A binder for this site on the PRC-barrel domain-containing protein from Alphaproteobacteria faces a mixed surface, where hydrophobic side chains lie among acidic groups and loops rich in serine and glycine. It has to cover the greasy patches without stripping water from polar groups that it cannot pair.

The target sequence: MRIFLPVLFSLIAVPALAQSKMVEVHDRAAMPGFSINADVADDLDVFNQAGQKIGEVEEVVGSTRETPEALVVDFEDQVVDYGPEDRIIPLSAFTFDGSGMVMADGITATEMPRWRD

The starting binder, a nanobody: QVQLVESGGGLVQAGGSLRLSCAASGFTGIITRMAWYRQAPGKEREWVAAIIISGGSTRYADSVKGRFTISRDNAKNTVYLQMNSLKPEDTAVYYCNVLSKGADGWYGIYWGQGTQVTVSA

Computed backbone of the complex, before any changes:
């Protein structure tokens, strides 16, 4: 008489990914802590800490049209390996240096939400 | 009325040099950065060089480092781009760009009309 020990295979439900709803902000929306509005910000380039251009701001976005929370960045394919998609990067990753947006080191842009608008 | 006027474009053979100028006028605030961008036919506009007015620090795109020099005449609100060792891939319309800080402490951004640079093989 064989005794067979059952292997319990639990199906753990993968949590649904939280999806950020972001909209383009108004041109005159103030960029918190930057002394620029969204209209100026969306014409700026993005640099790394070494001063190399890594992309450009395509849009300023937030949870409402009045409150900037993130930048949509179009990264340079030849300089960085972030893929062809624009990425939503939180404002906390940037400083404005009077010339452009400087992105903090250690941001893995390929793990950031894509922008489809 | 804010105006940015580029000049100094033209036709030059590969290996030659050109000097672009951008005269800024009509600003009520303080100019904080002057920059050059370029746009080749069928391509998106790309940043070339910038000078931050306070301290005079300069930045360059990798494609032009060692060949191009940005400079400024503080007395005239004029920025220059000295372009040496020109290549056919430098052919583009070159645009002047200015950031200005207003009296309210907020920045504005302004573009010139552009000047054509053509580099023949």
């Amino acid at each position: 008489m064989r005794i067979f020990l059952p292997v319990l295979f639990s199906l753990i439900a993968v949590p649904a990914l939280a999806q950020s709803k972001m909209v383009e902000v108004h041109d005159r929306a103030a960029m918190p802590g930057f002394s620029i509005n969204a209209d100026v910000a969306d014409d700026l380039d993005v640099f790394n800490q070494a001063g190399q251009k890594i992309g450009e701001v395509e849009e300023v976005v937030g949870s409402t049209r009045e409150t900037p929370e993130a930048l949509v960045v179009d990264f340079e394919d030849q300089v960085v390996d972030y893929g062809p998609e624009d990425r939503i990067i939180p404002l906390s990753a940037f400083t404005f240096d009077g010339s452009g947006m400087v992105m903090a080191d250690g941001i893995t842009a390929t793990e950031m939400p894509r922008w489809r608008d | 009325q804010v105006q940015l006027v580029e000049s100094g474009g033209g036709l030059v053979q590969a290996g030659g040099s050109l000097r672009l100028s951008c005269a800024a006028s009509g600003f009520t605030g303080i100019i904080t950065r002057m920059a050059w961008y370029r746009q080749a036919p069928g391509k998106e506009r790309e940043w070339v060089a910038a000078i931050i007015i306070s301290g005079g620090s300069t930045r360059y795109a990798d494609s032009v480092k060692g060949r191009f020099t940005i400079s400024r005449d503080n007395a005239k609100n004029t920025v220059y781009l000295q372009m040496n060792s020109l290549k056919p891939e430098d052919t583009a319309v070159y645009y002047c760009n200015v950031l200005s800080k207003g009296a309210d402490g907020w920045y504005g951004i302004y573009w010139g009309q552009g000047t054509q640079v053509t580099v023949s093989a």

Residues are numbered sequentially along each chain, not by an antibody scheme. All structures and outcomes here are predicted by a model, and none is measured in an experiment. Each variant changes the binder and is compared with the reference, the best design so far, which is initially the starting nanobody.

## Variant 1: R59M and I109D

Problem: In the binder, Arg59 of CDR2 forms a salt bridge with target Asp97, and Ile109 of CDR3 rests against target Val40 and Asp43. What do R59M and I109D do?

Solution: Predicted affinity falls, and the reference stays. No reliable pose emerges. Losing the salt bridge could be responsible, as could placing a carboxylate beside target Asp43.

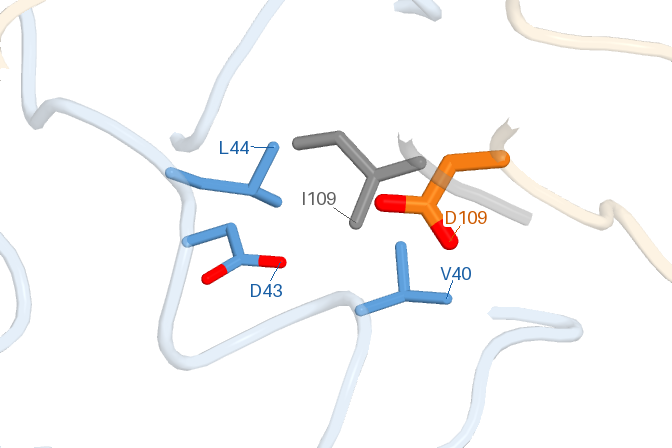
I109D is shown near target Val40, Asp43 and Leu44, with the old side chain gray, the new one orange and target residues blue. Throughout, dashed lines are the polar contacts of just the one model drawn; a bond that most other predictions lack is treated as absent in the text.

## Variant 2: R33Q and R59Y

Problem: Arg33 of CDR1 lies against target Ser99 and hydrogen-bonds to its backbone, while Arg59 pairs with target Asp97. How do R33Q and R59Y fare?

Solution: The variant is expected to be a much weaker binder, and its placement is uncertain. Removing two positive charges near an acidic surface may hurt, though their effects cannot be separated.

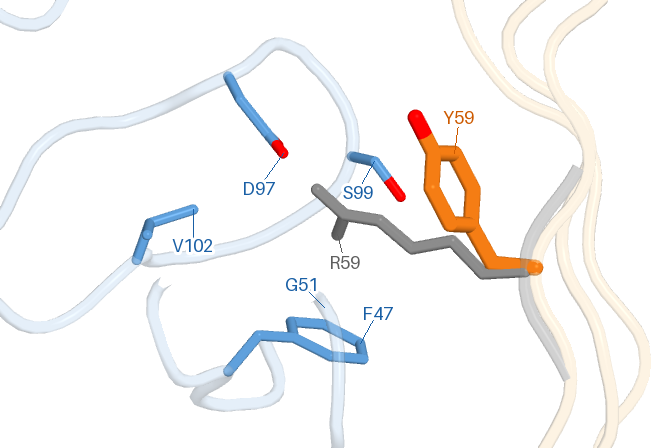
R59Y is laid onto the reference pose near target Phe47, Gly51 and Asp97.

## Variant 3: I109M

Problem: Ile109 touches target Val40 and Asp43. What happens when I109M gives it an unbranched side chain?

Solution: The modelled interaction gets stronger, and this variant becomes the reference. Met109 lies against target Asp43 and Leu44. Its longer, flexible chain probably fits this partly hydrophobic patch more easily.

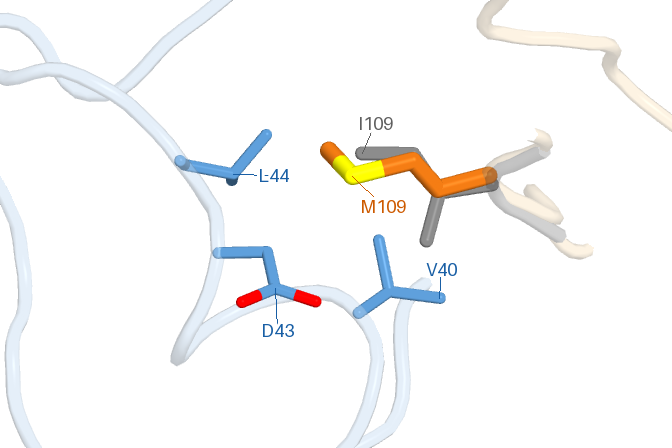
I109M appears beside target Val40, Asp43 and Leu44.

## Variant 4: L99S

Problem: The binder's Leu99, in CDR3, contacts the target's Ser99. What follows from L99S?

Solution: The change is computed to be strongly unfavorable. No dependable pose is found, but a small polar side chain plausibly leaves a gap where leucine supplies nonpolar bulk.

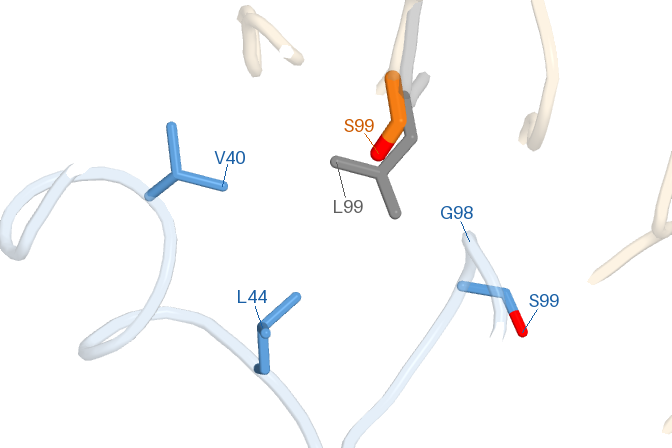
L99S is drawn with target Val40, Leu44, Gly98 and Ser99.

## Variant 5: R59G and G105T

Problem: In the current reference, Arg59 only grazes target Gly51, and Gly105 of CDR3 grazes target Ser35. How much do R59G and G105T matter?

Solution: Predicted affinity falls sharply, and the binder has no settled position. The faint original contacts do not explain this. Adding one glycine and removing another might alter backbone shape.

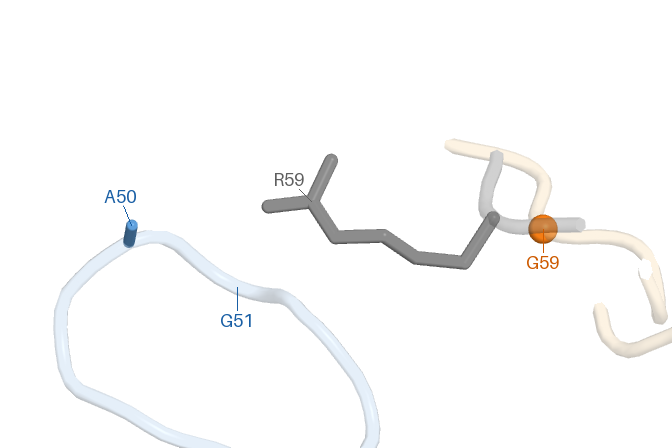
R59G is shown beside target Ala50 and Gly51.

## Variant 6: R59L and G105A

Problem: Arg59 and Gly105 again start in light contact with target Gly51 and Ser35, respectively. What about R59L and G105A?

Solution: A weaker binder is expected, with no clear pose. Either the charge of Arg59 or the backbone freedom of Gly105 may be useful, but the pairing hides which.

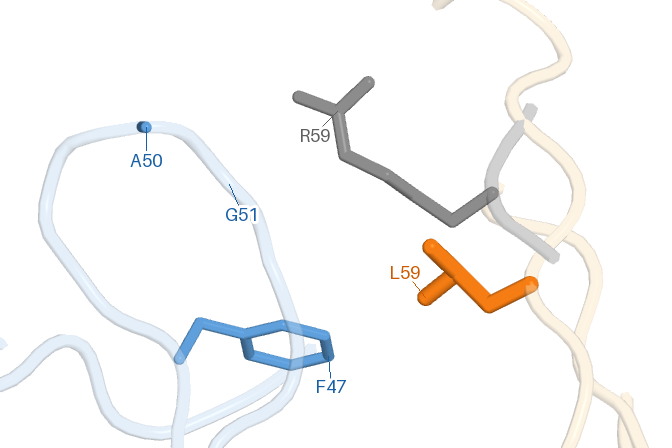
R59L appears with target Phe47, Ala50 and Gly51.

## Variant 7: K101R

Problem: Lys101 of CDR3 makes no lasting contact with the target. What does K101R do?

Solution: Predicted affinity is about the same, so the reference stays. Arginine also finds no steady partner, and keeping the charge away from the interface probably alters little.

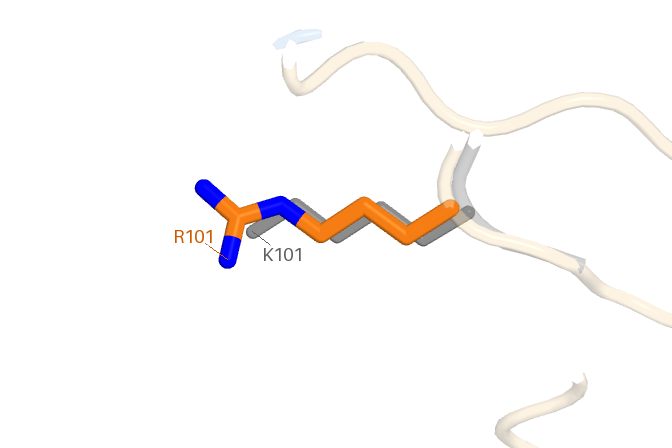
K101R is shown with no target residue near enough to draw.

## Variant 8: R33G and Y107K

Problem: Arg33 hydrogen-bonds to the backbone of target Ser99. Tyr107 of CDR3 shares a backbone hydrogen bond with target Ser35 and nestles against that residue, Ile36 and Phe96. What comes of R33G with Y107K?

Solution: The modelled interaction gets much weaker, leaving no trustworthy pose. Lysine probably suits the hydrophobic patch poorly, although the change at binder position 33 may contribute.

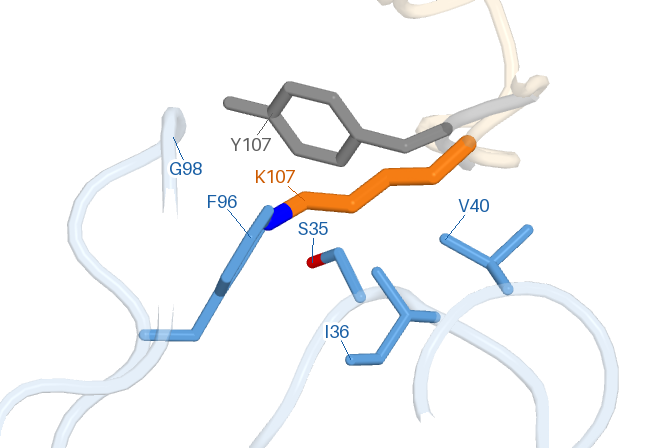
Y107K is overlaid on the reference pose by target Ser35, Ile36 and Phe96.

## Variant 9: L99Y and G105L

Problem: Binder Leu99 touches target Ser99, and Gly105 brushes target Ser35. How does the site respond to the added bulk of L99Y and G105L?

Solution: The pair is computed to be highly unfavorable, and the new contacts cannot be assigned. Crowding at either position, or a distorted CDR3, could be the cause.

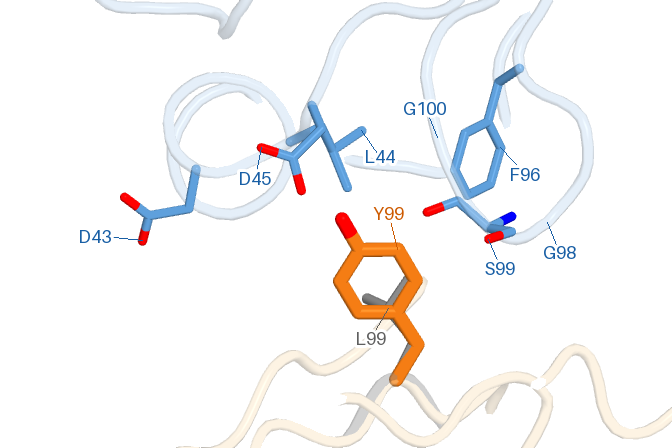
L99Y is laid onto the reference pose near target Leu44, Phe96 and Ser99.

## Variant 10: R33S and K101R

Problem: Arg33 touches target Ser99 and bonds to its backbone, while Lys101 has no steady partner. What is the effect of R33S with K101R?

Solution: Predicted affinity rises, and both changes enter the reference. Ser33 touches and hydrogen-bonds to target Ser99, binder Thr32 gains contact with target Gly98, and Arg101 remains unengaged. Since K101R alone is neutral, R33S probably earns the credit, perhaps because a small residue lets CDR1 approach the target loop.

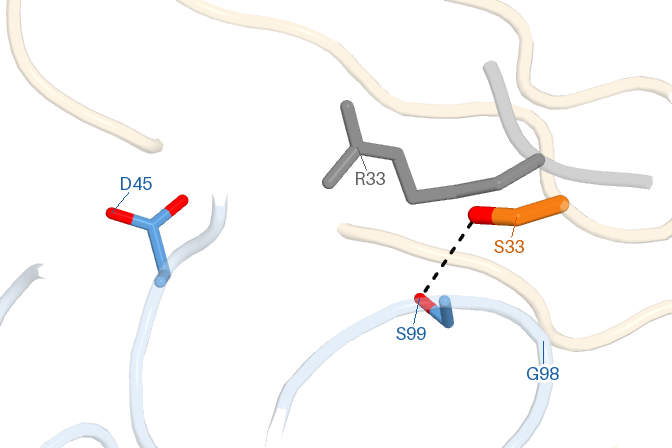
R33S is drawn with target Asp45, Gly98 and Ser99.

## Variant 11: G105L and Y107V

Problem: Gly105 skims target Ser35, while Tyr107 bonds to that residue's backbone and covers target Ile36 and Phe96. How do G105L and Y107V fare?

Solution: This variant is expected to be a far weaker binder, and its pose is unresolved. Valine may be too short to replace the ring, or leucine may strain the loop.

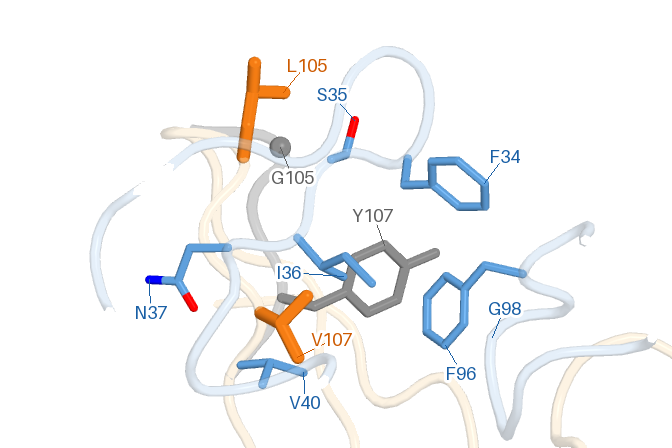
Y107V and G105L are overlaid on the reference pose near target Ser35, Ile36 and Phe96.

## Variant 12: M109K

Problem: Met109 now rests on target Asp43. What happens when M109K brings a positive charge to this acidic stretch?

Solution: The modelled interaction gets weaker. Lys109 touches target Val40 and hydrogen-bonds to the backbones of target Val40 and Asp42, without forming a salt bridge. Binder Ser33 switches its hydrogen bond from target Ser99 to the Gly98 backbone, and binder Tyr37 gains packing against target Asp45. The new bonds may not repay the cost of pulling a charge out of water.

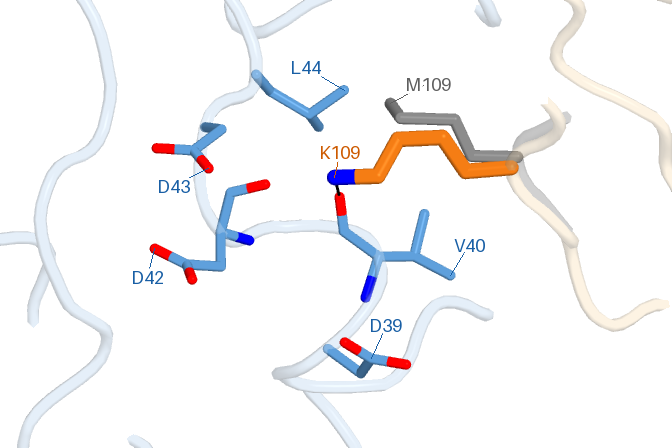
M109K appears among target Val40, Asp42 and Asp43.

## Variant 13: S33G

Problem: Ser33 touches and hydrogen-bonds to target Ser99. What does removing its side chain with S33G do?

Solution: Predicted affinity holds roughly level, and the reference keeps serine. Gly33 makes a backbone-to-backbone hydrogen bond with target Gly98, while binder Ile52 loses contact with target Ser99. Gains and losses may balance, suggesting that smallness matters more here than the hydroxyl.

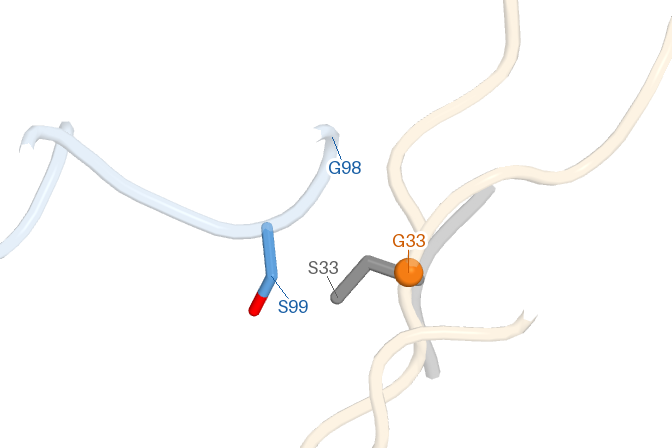
S33G is shown beside target Gly98 and Ser99.

## Variant 14: I52T and M109L

Problem: Ile52 of CDR2 leans on target Ser99, and Met109 on target Asp43. What results from I52T and M109L?

Solution: Predicted affinity falls steeply, with no well-defined pose. Threonine offers less nonpolar surface and leucine lacks methionine's reach, so either could loosen the fit.

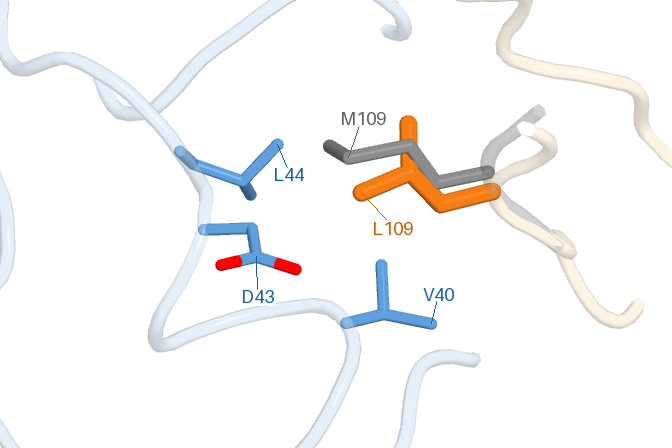
M109L is drawn with target Val40, Asp43 and Leu44.

## Variant 15: S57T

Problem: Ser57 of CDR2 has no persistent target contact. How does the extra methyl group of S57T affect the design?

Solution: The change is computed to be roughly neutral and is not kept. Thr57 also stays clear of the target, which probably explains the indifference.

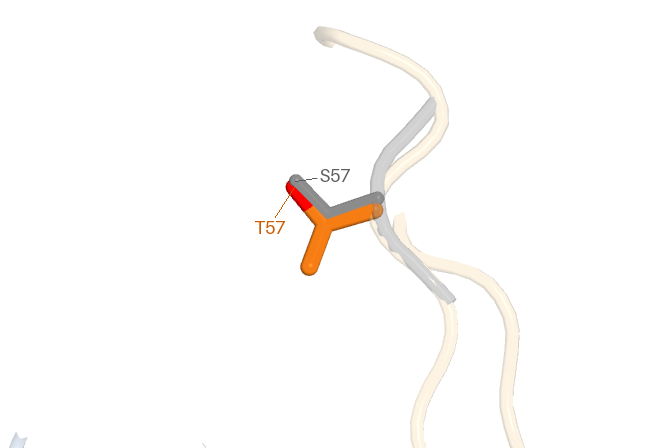
S57T appears with no target residue close enough to draw.

## Variant 16: R59Y and W106M

Problem: In this reference, Arg59 lies against target Phe47 and forms a salt bridge with target Asp97. Trp106 of CDR3 covers target Ala30, Ser35 and Ile36. What do R59Y and W106M do?

Solution: A much weaker binder is expected, and no convincing pose appears. Tyrosine cannot supply the charge and methionine lacks tryptophan's broad face, so both losses may count.

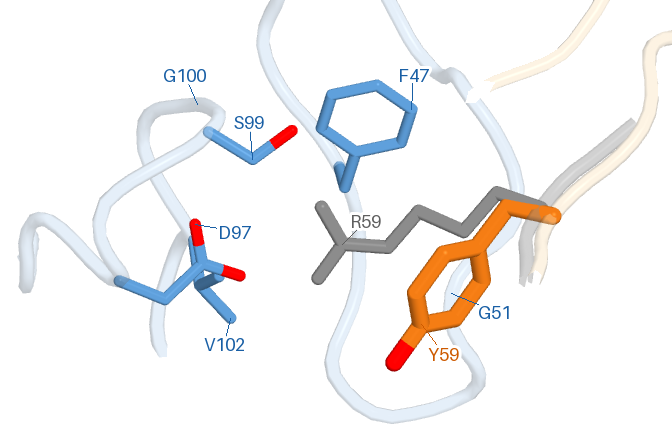
R59Y is laid onto the reference pose beside target Phe47, Asp97 and Val102.

## Variant 17: Y107F and M109I

Problem: Tyr107 contacts target Ser35, Ile36 and Phe96, and Met109 contacts target Asp43. What happens when Y107F removes a hydroxyl and M109I restores the starting residue?

Solution: The modelled interaction gets far weaker. Phe107 keeps the same contacts, including the backbone bond to target Ser35, whereas Ile109 hardly reaches target Val40 and Asp43. Variant 3 suggests that losing methionine accounts for part of the drop. The contacts reveal no role for the hydroxyl, though one remains possible.

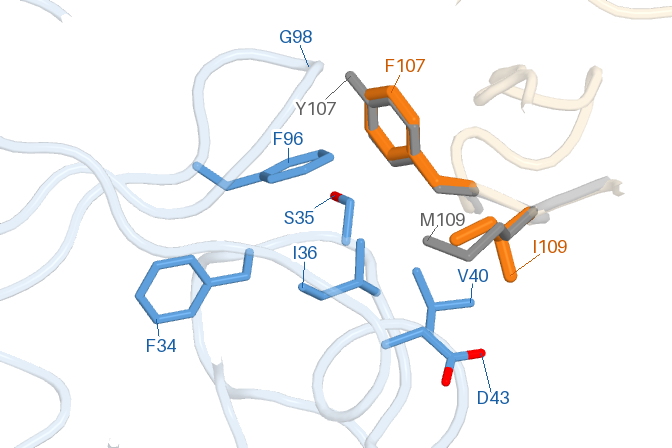
Y107F and M109I are shown with target Ser35, Ile36, Val40, Asp43 and Phe96.

## Variant 18: L99I

Problem: Binder Leu99 now sits against target Leu44, Phe96 and Ser99. What does L99I do by moving the side chain's branch point?

Solution: Predicted affinity rises, and the reference takes up the change. Ile99 retains only the contact with target Ser99, so the contacts do not explain the gain. Branching nearer the backbone might steady CDR3 while preserving nonpolar bulk.

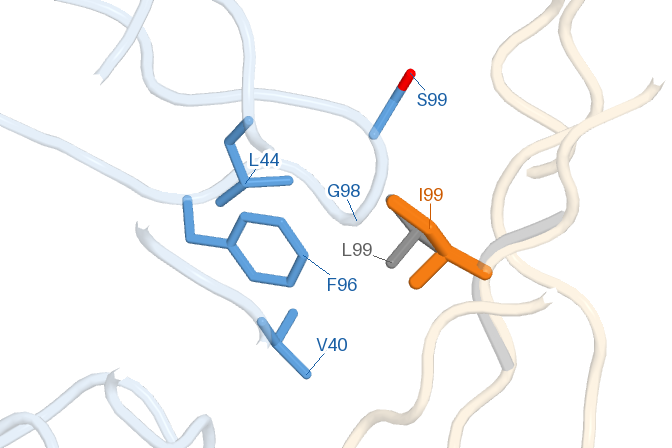
L99I appears near target Leu44, Phe96 and Ser99.

## Variant 19: W106K and Y107K

Problem: Trp106 and Tyr107 together cover target Ala30, Ser35, Ile36 and Phe96. How do W106K and Y107K fare on this acidic protein?

Solution: They are computed to be very unfavorable, and the binder cannot be placed reliably. General charge attraction probably cannot replace aromatic rings on an uncharged patch.

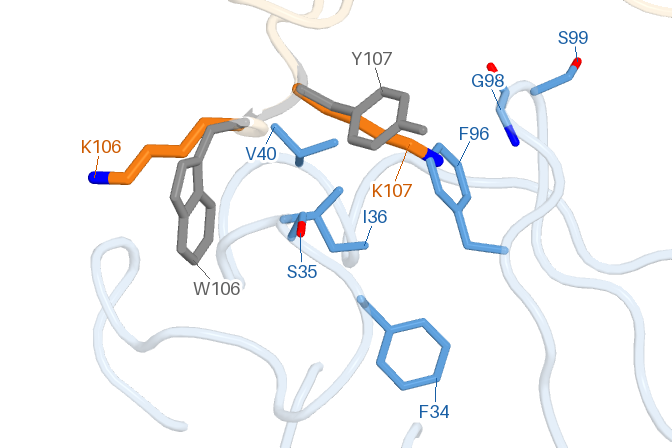
W106K and Y107K are overlaid on the reference pose near target Ser35, Ile36 and Phe96.

## The final design and its interface

The best design is variant 18, which carries R33S, L99I, K101R and I109M and is expected to be a far stronger binder than the starting nanobody.

Its sequence: QVQLVESGGGLVQAGGSLRLSCAASGFTGIITSMAWYRQAPGKEREWVAAIIISGGSTRYADSVKGRFTISRDNAKNTVYLQMNSLKPEDTAVYYCNVISRGADGWYGMYWGQGTQVTVSA

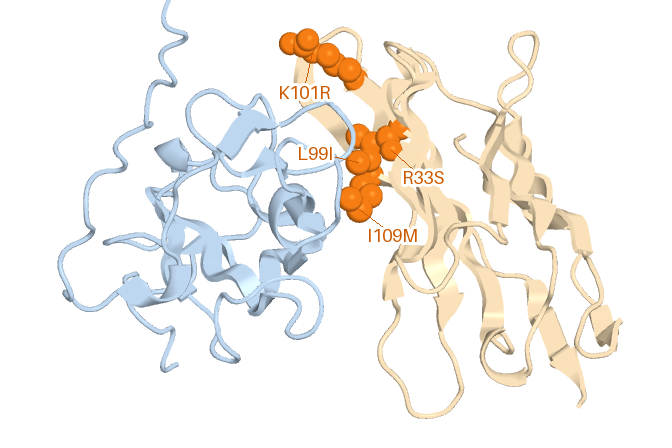
The final complex is shown with the target pale blue, the binder pale orange and side chains that differ from the start as orange spheres.

The predictions favor a small residue at binder position 33, facing the target's Gly98 and Ser99. Serine and glycine do about equally well, and in the final design the neighboring Thr32 hydrogen-bonds to the backbone of target Gly98. At binder position 99 they favor a medium-sized hydrophobic residue, with isoleucine ahead of leucine. At 109 they favor flexible, uncharged methionine against target Asp43 and Leu44. Conservative changes at binder positions 57 and 101 make little difference.

They also favor keeping Trp106 and Tyr107 over the patch around target Ile36, Arg59 near target Asp97, Ile52 against target Ser99, and Gly105 in CDR3, although this evidence comes entirely from paired changes. In the binder's framework, Tyr37 hydrogen-bonds to target Asp45, and Trp47 covers target Asp45, Phe47 and Lys53, but no variant tests either.

The predictions disfavor serine at binder position 99 and lysine at 109 and, less certainly, trading the CDR3 aromatic rings for charged or smaller side chains. On this target, a nearby acid is not reason enough to add a positive charge.